# Mutating a nanobody against a YbaB/EbfC family protein

The target is a YbaB/EbfC family DNA-binding protein from a Saprospirales bacterium.

Target sequence: MFGDLMARMEGAKVEVAEKLKNLIISKSDLNGWVKVELGGDRQIKDIHISQELIEKGEADLIEDILTNVLNDAMAEAAAKEKEIMEEMAGKVMPGGLGGLKGLFG

Starting nanobody, numbered sequentially along the chain: DVQLVESGGGLVQPGGSLRLSCAASGRTDGLRVMGWFRQAPGKEREFVVAIFWSGSTYDAVSLEGRFTISRDNAKNTVYLQINSLRPEDTAVYYCASIARFLSGPIDDESSYDYWGQGTLVTVSS

The two are predicted to dock like this:
Amino acid sequence: MFGDLMARMEGAKVEVAEKLKNLIISKSDLNGWVKVELGGDRQIKDIHISQELIEKGEADLIEDILTNVLNDAMAEAAAKEKEIMEEMAGKVMPGGLGGLKGLFG
Amino acid sequence: DVQLVESGGGLVQPGGSLRLSCAASGRTDGLRVMGWFRQAPGKEREFVVAIFWSGSTYDAVSLEGRFTISRDNAKNTVYLQINSLRPEDTAVYYCASIARFLSGPIDDESSYDYWGQGTLVTVSS
């Protein structure tokens, strides 16, 4: 039983990682000046800064907007990871995390 | 308005290689994620591979790395190199792009806003 659970948990871990790599997180500021695409695995896939912001913005403005957009994207990635992990736990263990809790107990 | 036009399909022998192209035209400045899907006769359309503006890629695990995507951002064109072709690779290959700036799965066709008409690849048995 413990060996079977460990094998199922390892398979679920691999599947969660694959689902996260499949996920795009897209965030921008309200004006569309900075756009970021982040993988569900939290790898930055693309940062785009509009020509409008480049022409008008000083470095401080660009840095402030980018920081906010990146933090927003990271927060969404964390939320999606939690959703995927909870969904996968329900498929692998009867009773979801409750089954795992009984094992460690 | 955006148009995607695939080319490079044709008849090839098993074990051969083929290079497909997808040229984007129109309002292309928002087309930062592009990908390929395929539809074999009698089957549903399935994801093959996608590429980000940065060159980062995501490919379907089941295709075992035989499909390589690349892009030329100056030409707004993506390419699909298909190696070690097998009869089961016979399909219509579709180019697609994500233009709507929304989070979602890369391998789901509902994430893609623009689609080409497809190019047929036939691998003789």

Every structure and every effect on binding described here is a computed prediction, not a measurement.

## 1. F52Y

Phe52, in the nanobody's CDR2, rests against target Ile24 and Lys45. Set against the starting sequence, our first working design, the F52Y variant is predicted to be a much weaker binder. No reliable binding pose emerges. Tyrosine adds only a hydroxyl, so this spot may lack either room or a partner for a polar group.

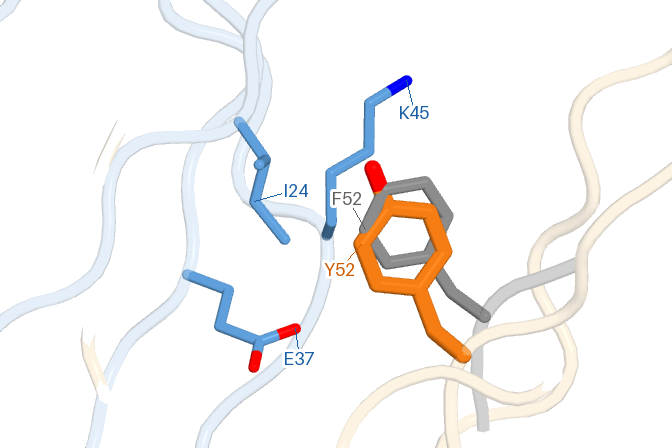
F52Y beside target Ile24, Glu37 and Lys45, with the old side chain in gray, the new one in orange and the target's residues in blue. The close-ups each come from a single predicted structure, whose polar contacts are dashed; the text follows the consensus of the predictions, so the two can differ.

## 2. S103R

Ser103, in CDR3, hydrogen-bonds to target Glu76 and the backbone of target Ser26. Predicted affinity for the S103R variant falls sharply. The complex has no convincing arrangement. Arginine could in principle pair with a glutamate, but it is probably too large for a position so near the target's backbone.

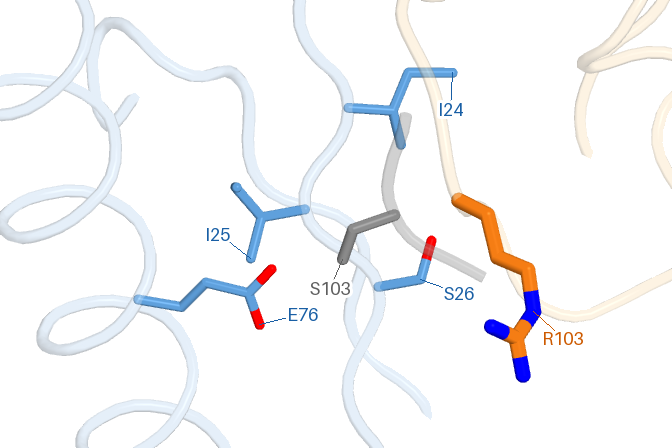
S103R, laid onto the earlier design's pose, with target Ile24, Ile25, Ser26 and Glu76.

## 3. D107H

Asp107, in CDR3, lies against target Asn22 and hydrogen-bonds to it through both backbone and side chain. The sequence containing D107H is expected to bind far more loosely. Its placement on the target is uncertain. A bulkier, mostly neutral ring presumably cannot reproduce the carboxylate's bonding geometry.

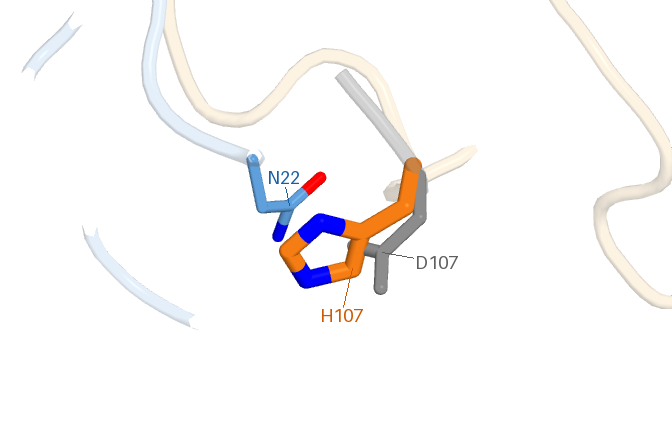
D107H, overlaid on the earlier design's pose, next to target Asn22.

## 4. F101D

Phe101, in CDR3, spreads over target Ser26, Lys27, Ser28, Lys35 and Glu37. Judged against the working design, the F101D variant's modelled hold on the target is firmer.

Asp101 still touches the first three and adds hydrogen bonds to the side chain and backbone of Ser28. Elsewhere, nanobody Arg32 and Phe52 reach target Glu37 and nanobody Tyr58 bonds to target Asn22, although Ser103 loses its bond to target Ser26. This polar, lysine-flanked patch seems to suit a carboxylate better than a hydrophobic ring. F101D is carried forward in the working design.

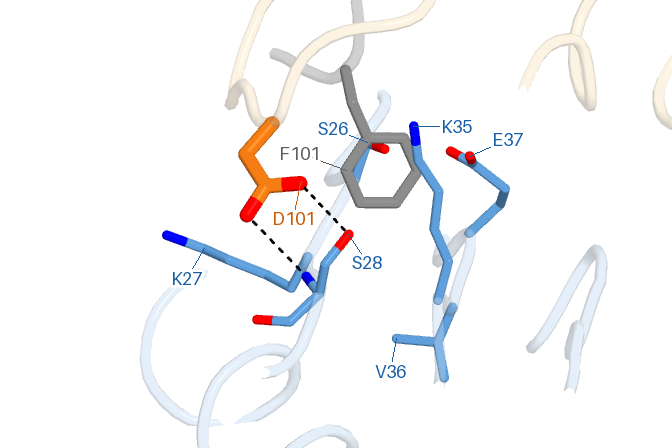
F101D among target Ser26, Lys27, Ser28, Lys35 and Glu37.

## 5. R32K

Arg32, in CDR1, forms a salt bridge with target Asp46, hydrogen-bonds to target His48, and leans on both His48 and Glu37. The R32K variant is a far weaker predicted binder than the working design. Lys32 makes none of these contacts and bonds to target Ser26 instead. Charge alone appears insufficient: arginine's flat guanidinium can engage several partners in a way lysine's compact amine cannot easily copy.

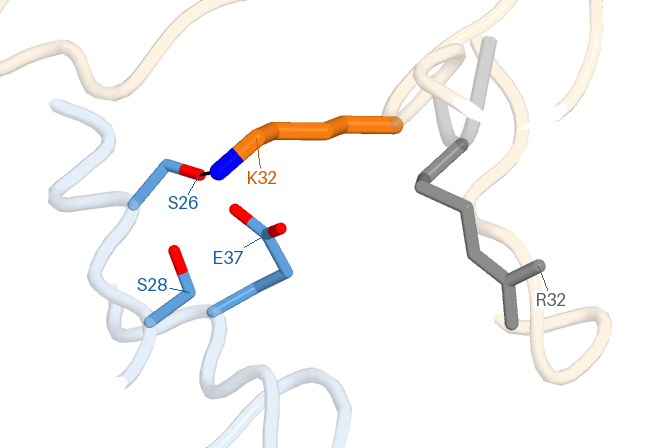
R32K with target Ser26, Ser28 and Glu37, the old binder laid onto the new pose.

## 6. W53L

Trp53, in CDR2, sits against target Asp46. With W53L, predicted affinity goes down. Leu53 touches target His48 instead, and nanobody Arg32 gains a salt bridge to target Glu37. That gain evidently does not compensate, perhaps because the broad indole covers this strand better than leucine does.

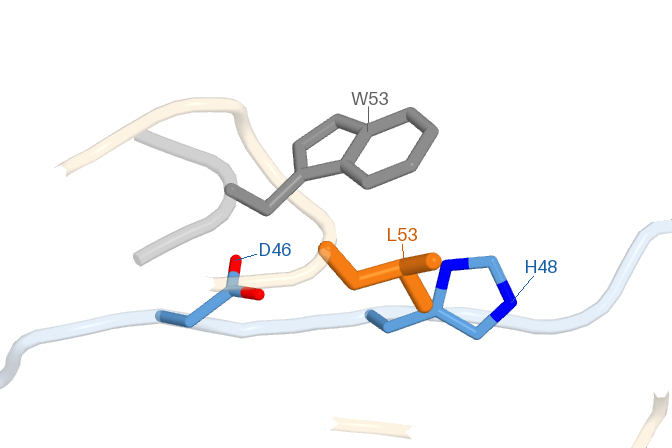
W53L near target Asp46 and His48.

## 7. Y58R

Tyr58, in CDR2, lies on the target's helical residues Lys21 and Asn22, hydrogen-bonding to the latter. The Y58R sequence is predicted to bind much more loosely. No trustworthy pose is found. One plausible cause is repulsion between the arginine and target Lys21.

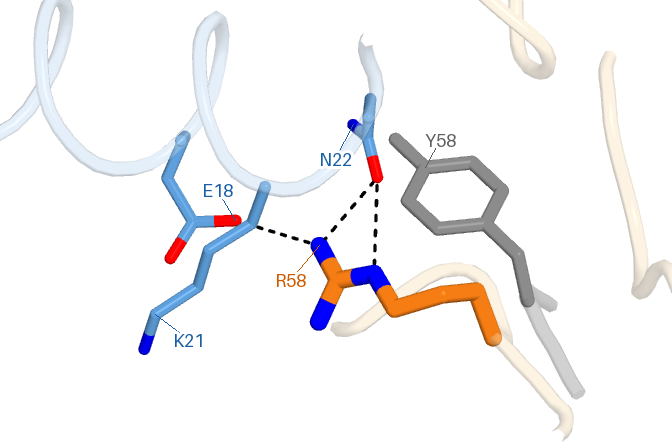
Y58R with target Glu18, Lys21 and Asn22.

## 8. I106H

Ile106, in CDR3, nestles against target Asn22 and Ile24 and shares a backbone-to-backbone hydrogen bond with Asn22. The I106H variant's computed hold on the target is far looser.

His106 keeps these contacts and even adds hydrogen bonds to Asn22. However, nanobody Tyr58 loses touch with that residue, and Asp107 loses its backbone bond to it. Histidine probably competes with its neighbors for Asn22 while offering Ile24 a less hydrophobic partner. New hydrogen bonds can come at the expense of existing ones.

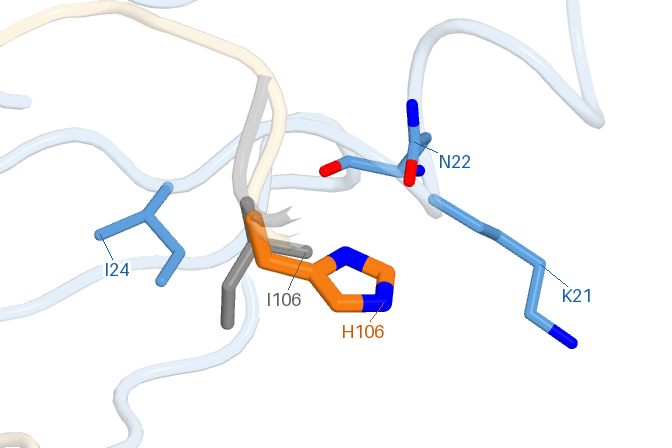
I106H beside target Lys21, Asn22 and Ile24.

## 9. R32H

Arg32 links the nanobody to target Asp46, His48 and Glu37. Compared with the working design, the R32H variant is modelled as a weaker binder. His32 touches target Lys35, Glu37 and His48, but the salt bridge and the hydrogen bond to His48 disappear, while nanobody Trp53 gains a backbone bond to target Asp46. The ring's retained packing may explain why histidine costs less than lysine, though neither replaces arginine's polar contacts.

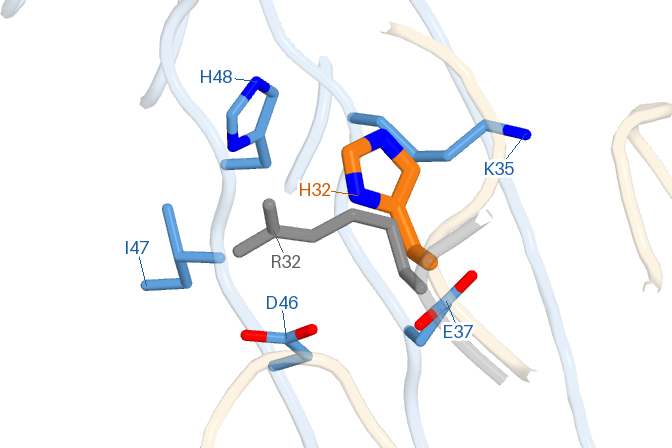
R32H with target Lys35, Glu37, Asp46 and His48.

## 10. I98R

Ile98, early in CDR3, makes hydrophobic contact with target Ile24. Predicted affinity for the I98R variant drops. Arg98 trades that contact for a hydrogen bond to target Ser26. Further along the loop, Leu102 loses its backbone pairing with that serine, and Asp107 its backbone bond to target Asn22. The long, charged side chain likely unsettles how CDR3 lies on the target.

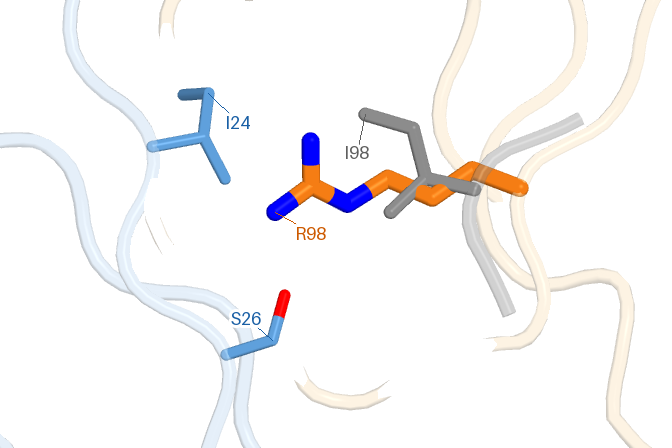
I98R near target Ile24 and Ser26.

## 11. D101Y

Asp101 touches target Ser26, Lys27 and Ser28, hydrogen-bonding to the last. The sequence containing D101Y is expected to bind more loosely. Tyr101 rests on target Ser26 and Lys35 without bonding to Ser28, and nanobody Leu102 loses its backbone pairing with Ser26. As with the original phenylalanine, an aromatic ring seems a poorer match here than aspartate.

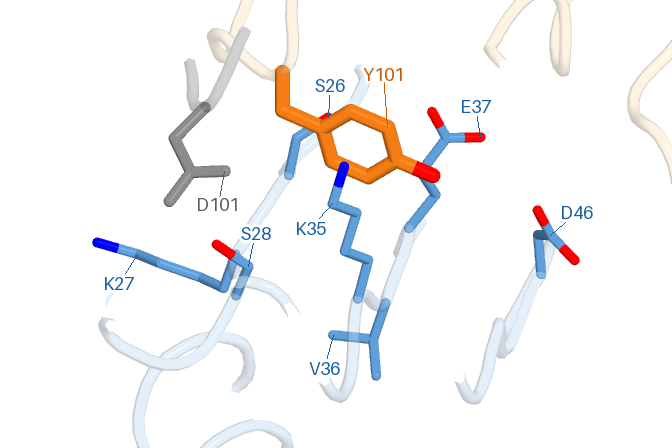
D101Y among target Ser26, Lys27, Ser28, Lys35 and Glu37.

## 12. A99Y

Ala99, in CDR3, hydrogen-bonds through its backbone to target Lys35. Against the working design, the A99Y variant's predicted hold is much looser. The nanobody finds no well-defined pose. Tyrosine has the same backbone groups, so the trouble is probably its bulk, which could crowd the interface or reshape the loop.

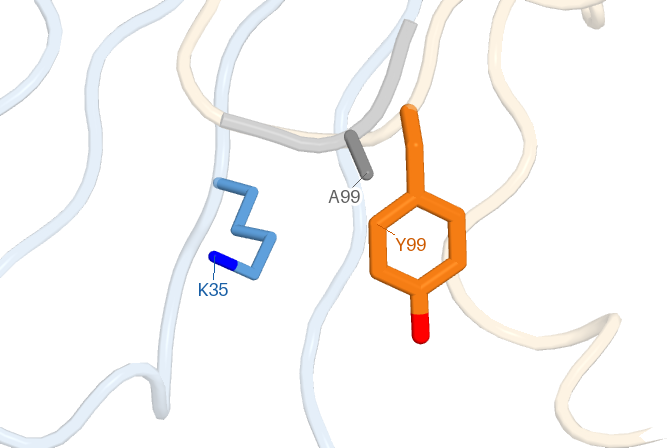
A99Y next to target Lys35.

## 13. D107G

Asp107 grips target Asn22 through hydrogen bonds and close packing. The D107G variant is computed to be a much weaker binder. Gly107 makes no consistent target contact, the pose shifts, and nanobody Arg32 and Phe52 leave target Glu37. Since both a larger side chain and no side chain fare badly, aspartate itself appears to help anchor the loop.

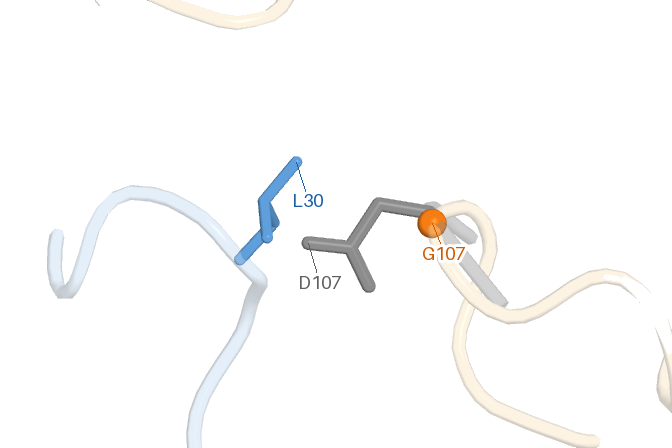
D107G with target Leu30, the old binder overlaid on the new pose.

## 14. V33H

Val33, in CDR1, fits against target Ile24 and Glu37. Predicted affinity goes down steeply for V33H. His33 touches target Ile24 and Lys45 and hydrogen-bonds to Glu37, but nanobody Arg32 and Phe52 lose contact with that glutamate, and CDR2's bonds to Lys45 rearrange. The larger, polar ring may displace neighbors that valine accommodates.

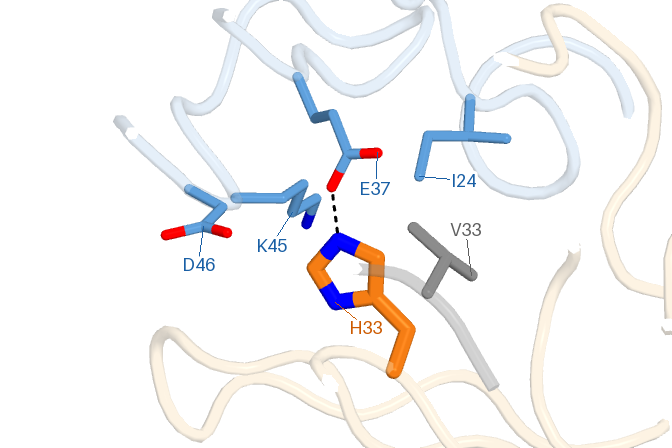
V33H with target Ile24, Glu37, Lys45 and Asp46.

## 15. D101N

Asp101 hydrogen-bonds to the side chain and backbone of target Ser28, beside Ser26 and Lys27. The D101N sequence binds far more loosely in the prediction.

Asn101 still touches target Lys27 and Ser28, but the hydrogen bonds are gone, as is nanobody Leu102's backbone pairing with target Ser26. Asparagine is nearly the same shape as aspartate, which suggests that the charged carboxylate matters more than small size. The contacts do not clearly explain why it fares worse than tyrosine.

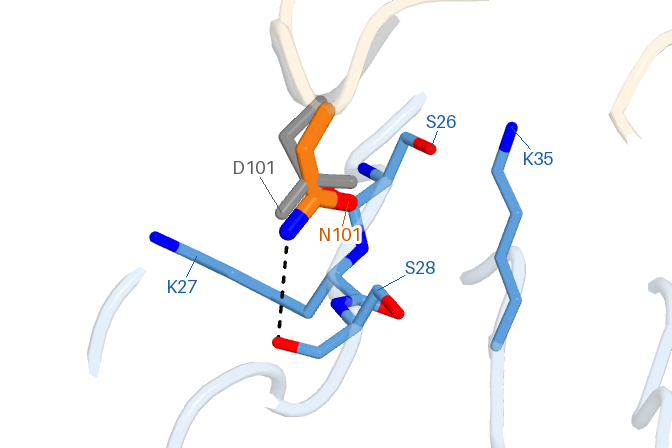
D101N beside target Ser26, Lys27, Ser28 and Lys35.

## 16. Y58S

Tyr58 covers target Lys21 and Asn22 and bonds to Asn22. The Y58S variant's modelled hold on the target is much looser. Ser58 only grazes these residues, and despite a new salt bridge from nanobody Asp59 to target Lys21, CDR3 loses several contacts along target Ser26 to Ser28. Serine is probably too short to provide either packing or hydrogen bonds here.

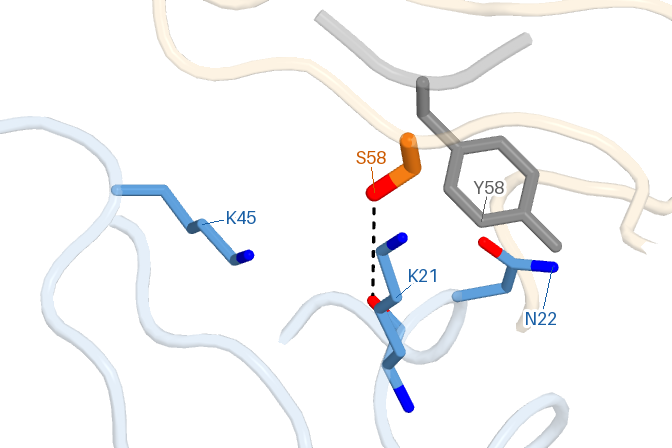
Y58S with target Lys21, Asn22 and Lys45.

## 17. S103H

In the working design, Ser103 touches and hydrogen-bonds to target Glu76. The S103H variant is predicted to be a far weaker binder. His103 keeps a bond to Glu76 and now presses on target Ile25, so the contacts alone do not explain the loss. Taken with the arginine variant, it suggests this position needs a small residue.

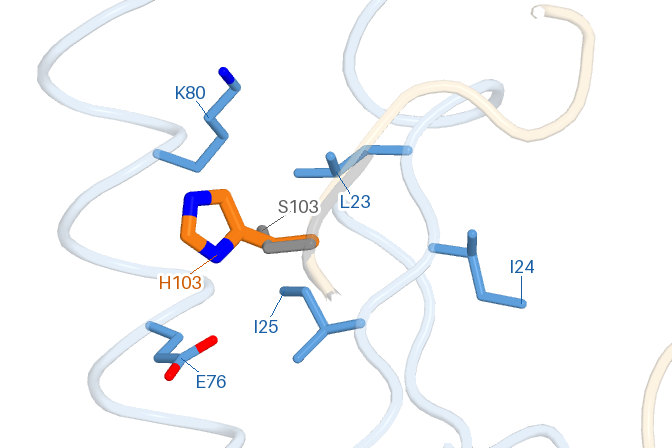
S103H near target Ile24, Ile25, Glu76 and Lys80.

## 18. Y58N

Tyr58 offers its ring to target Lys21 and Asn22, and a hydrogen bond to Asn22. Predicted affinity for the Y58N variant goes up.

Asn58 hydrogen-bonds to target Asn22, Lys45 and the backbone of Lys21. The pose shifts: nanobody Ser56 engages target Lys45 and Phe52 reaches target Asp46, while Asp101 leaves target Ser26 and Lys27, and Arg32 leaves target Glu37. An amide both donates and accepts hydrogen bonds, and it likely supplies the reach serine lacks without arginine's positive charge. Y58N joins the working design.

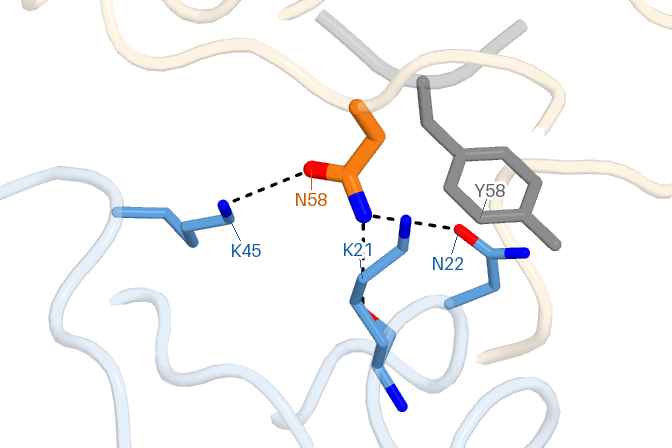
Y58N among target Lys21, Asn22 and Lys45.

## What this target wants from a binder

The best design overall is F101D/Y58N, predicted with a confident interface to bind much more strongly than the starting nanobody.

Final sequence: DVQLVESGGGLVQPGGSLRLSCAASGRTDGLRVMGWFRQAPGKEREFVVAIFWSGSTNDAVSLEGRFTISRDNAKNTVYLQINSLRPEDTAVYYCASIARDLSGPIDDESSYDYWGQGTLVTVSS

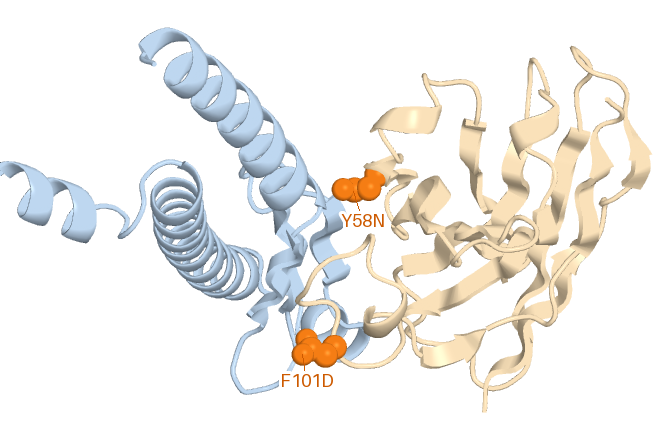
The final complex, with the target in pale blue, the binder in pale orange and the side chains that differ from the start as orange spheres.

The predictions favor hydrophobic side chains around target Ile24: the nanobody's Phe52 and Ile106, supported by Val33 and Ile98. Polar or charged replacements at all four lower predicted affinity, even when they add hydrogen bonds.

Around that center, the predictions favor specific polar partners. Nanobody Arg32 serves target Asp46 and His48, while Asn58 and Asp107 bond to target Asn22. CDR2's Ser54, Ser56, Thr57 and Asn58 gather around target Lys45, and tryptophan is preferred over leucine at position 53. Aspartate is the best residue tried at position 101, although it is not a main contact in the final pose.

CDR3 also follows the target's backbone, with Ser103, Gly104 and Ile106 bonding to target Ser26, Ile24 and Asn22, respectively. The predictions argue against bulk at nanobody positions 99 and 103, and against arginine or serine at 58. They also caution against swaps that merely look conservative, such as F52Y, R32K and D101N.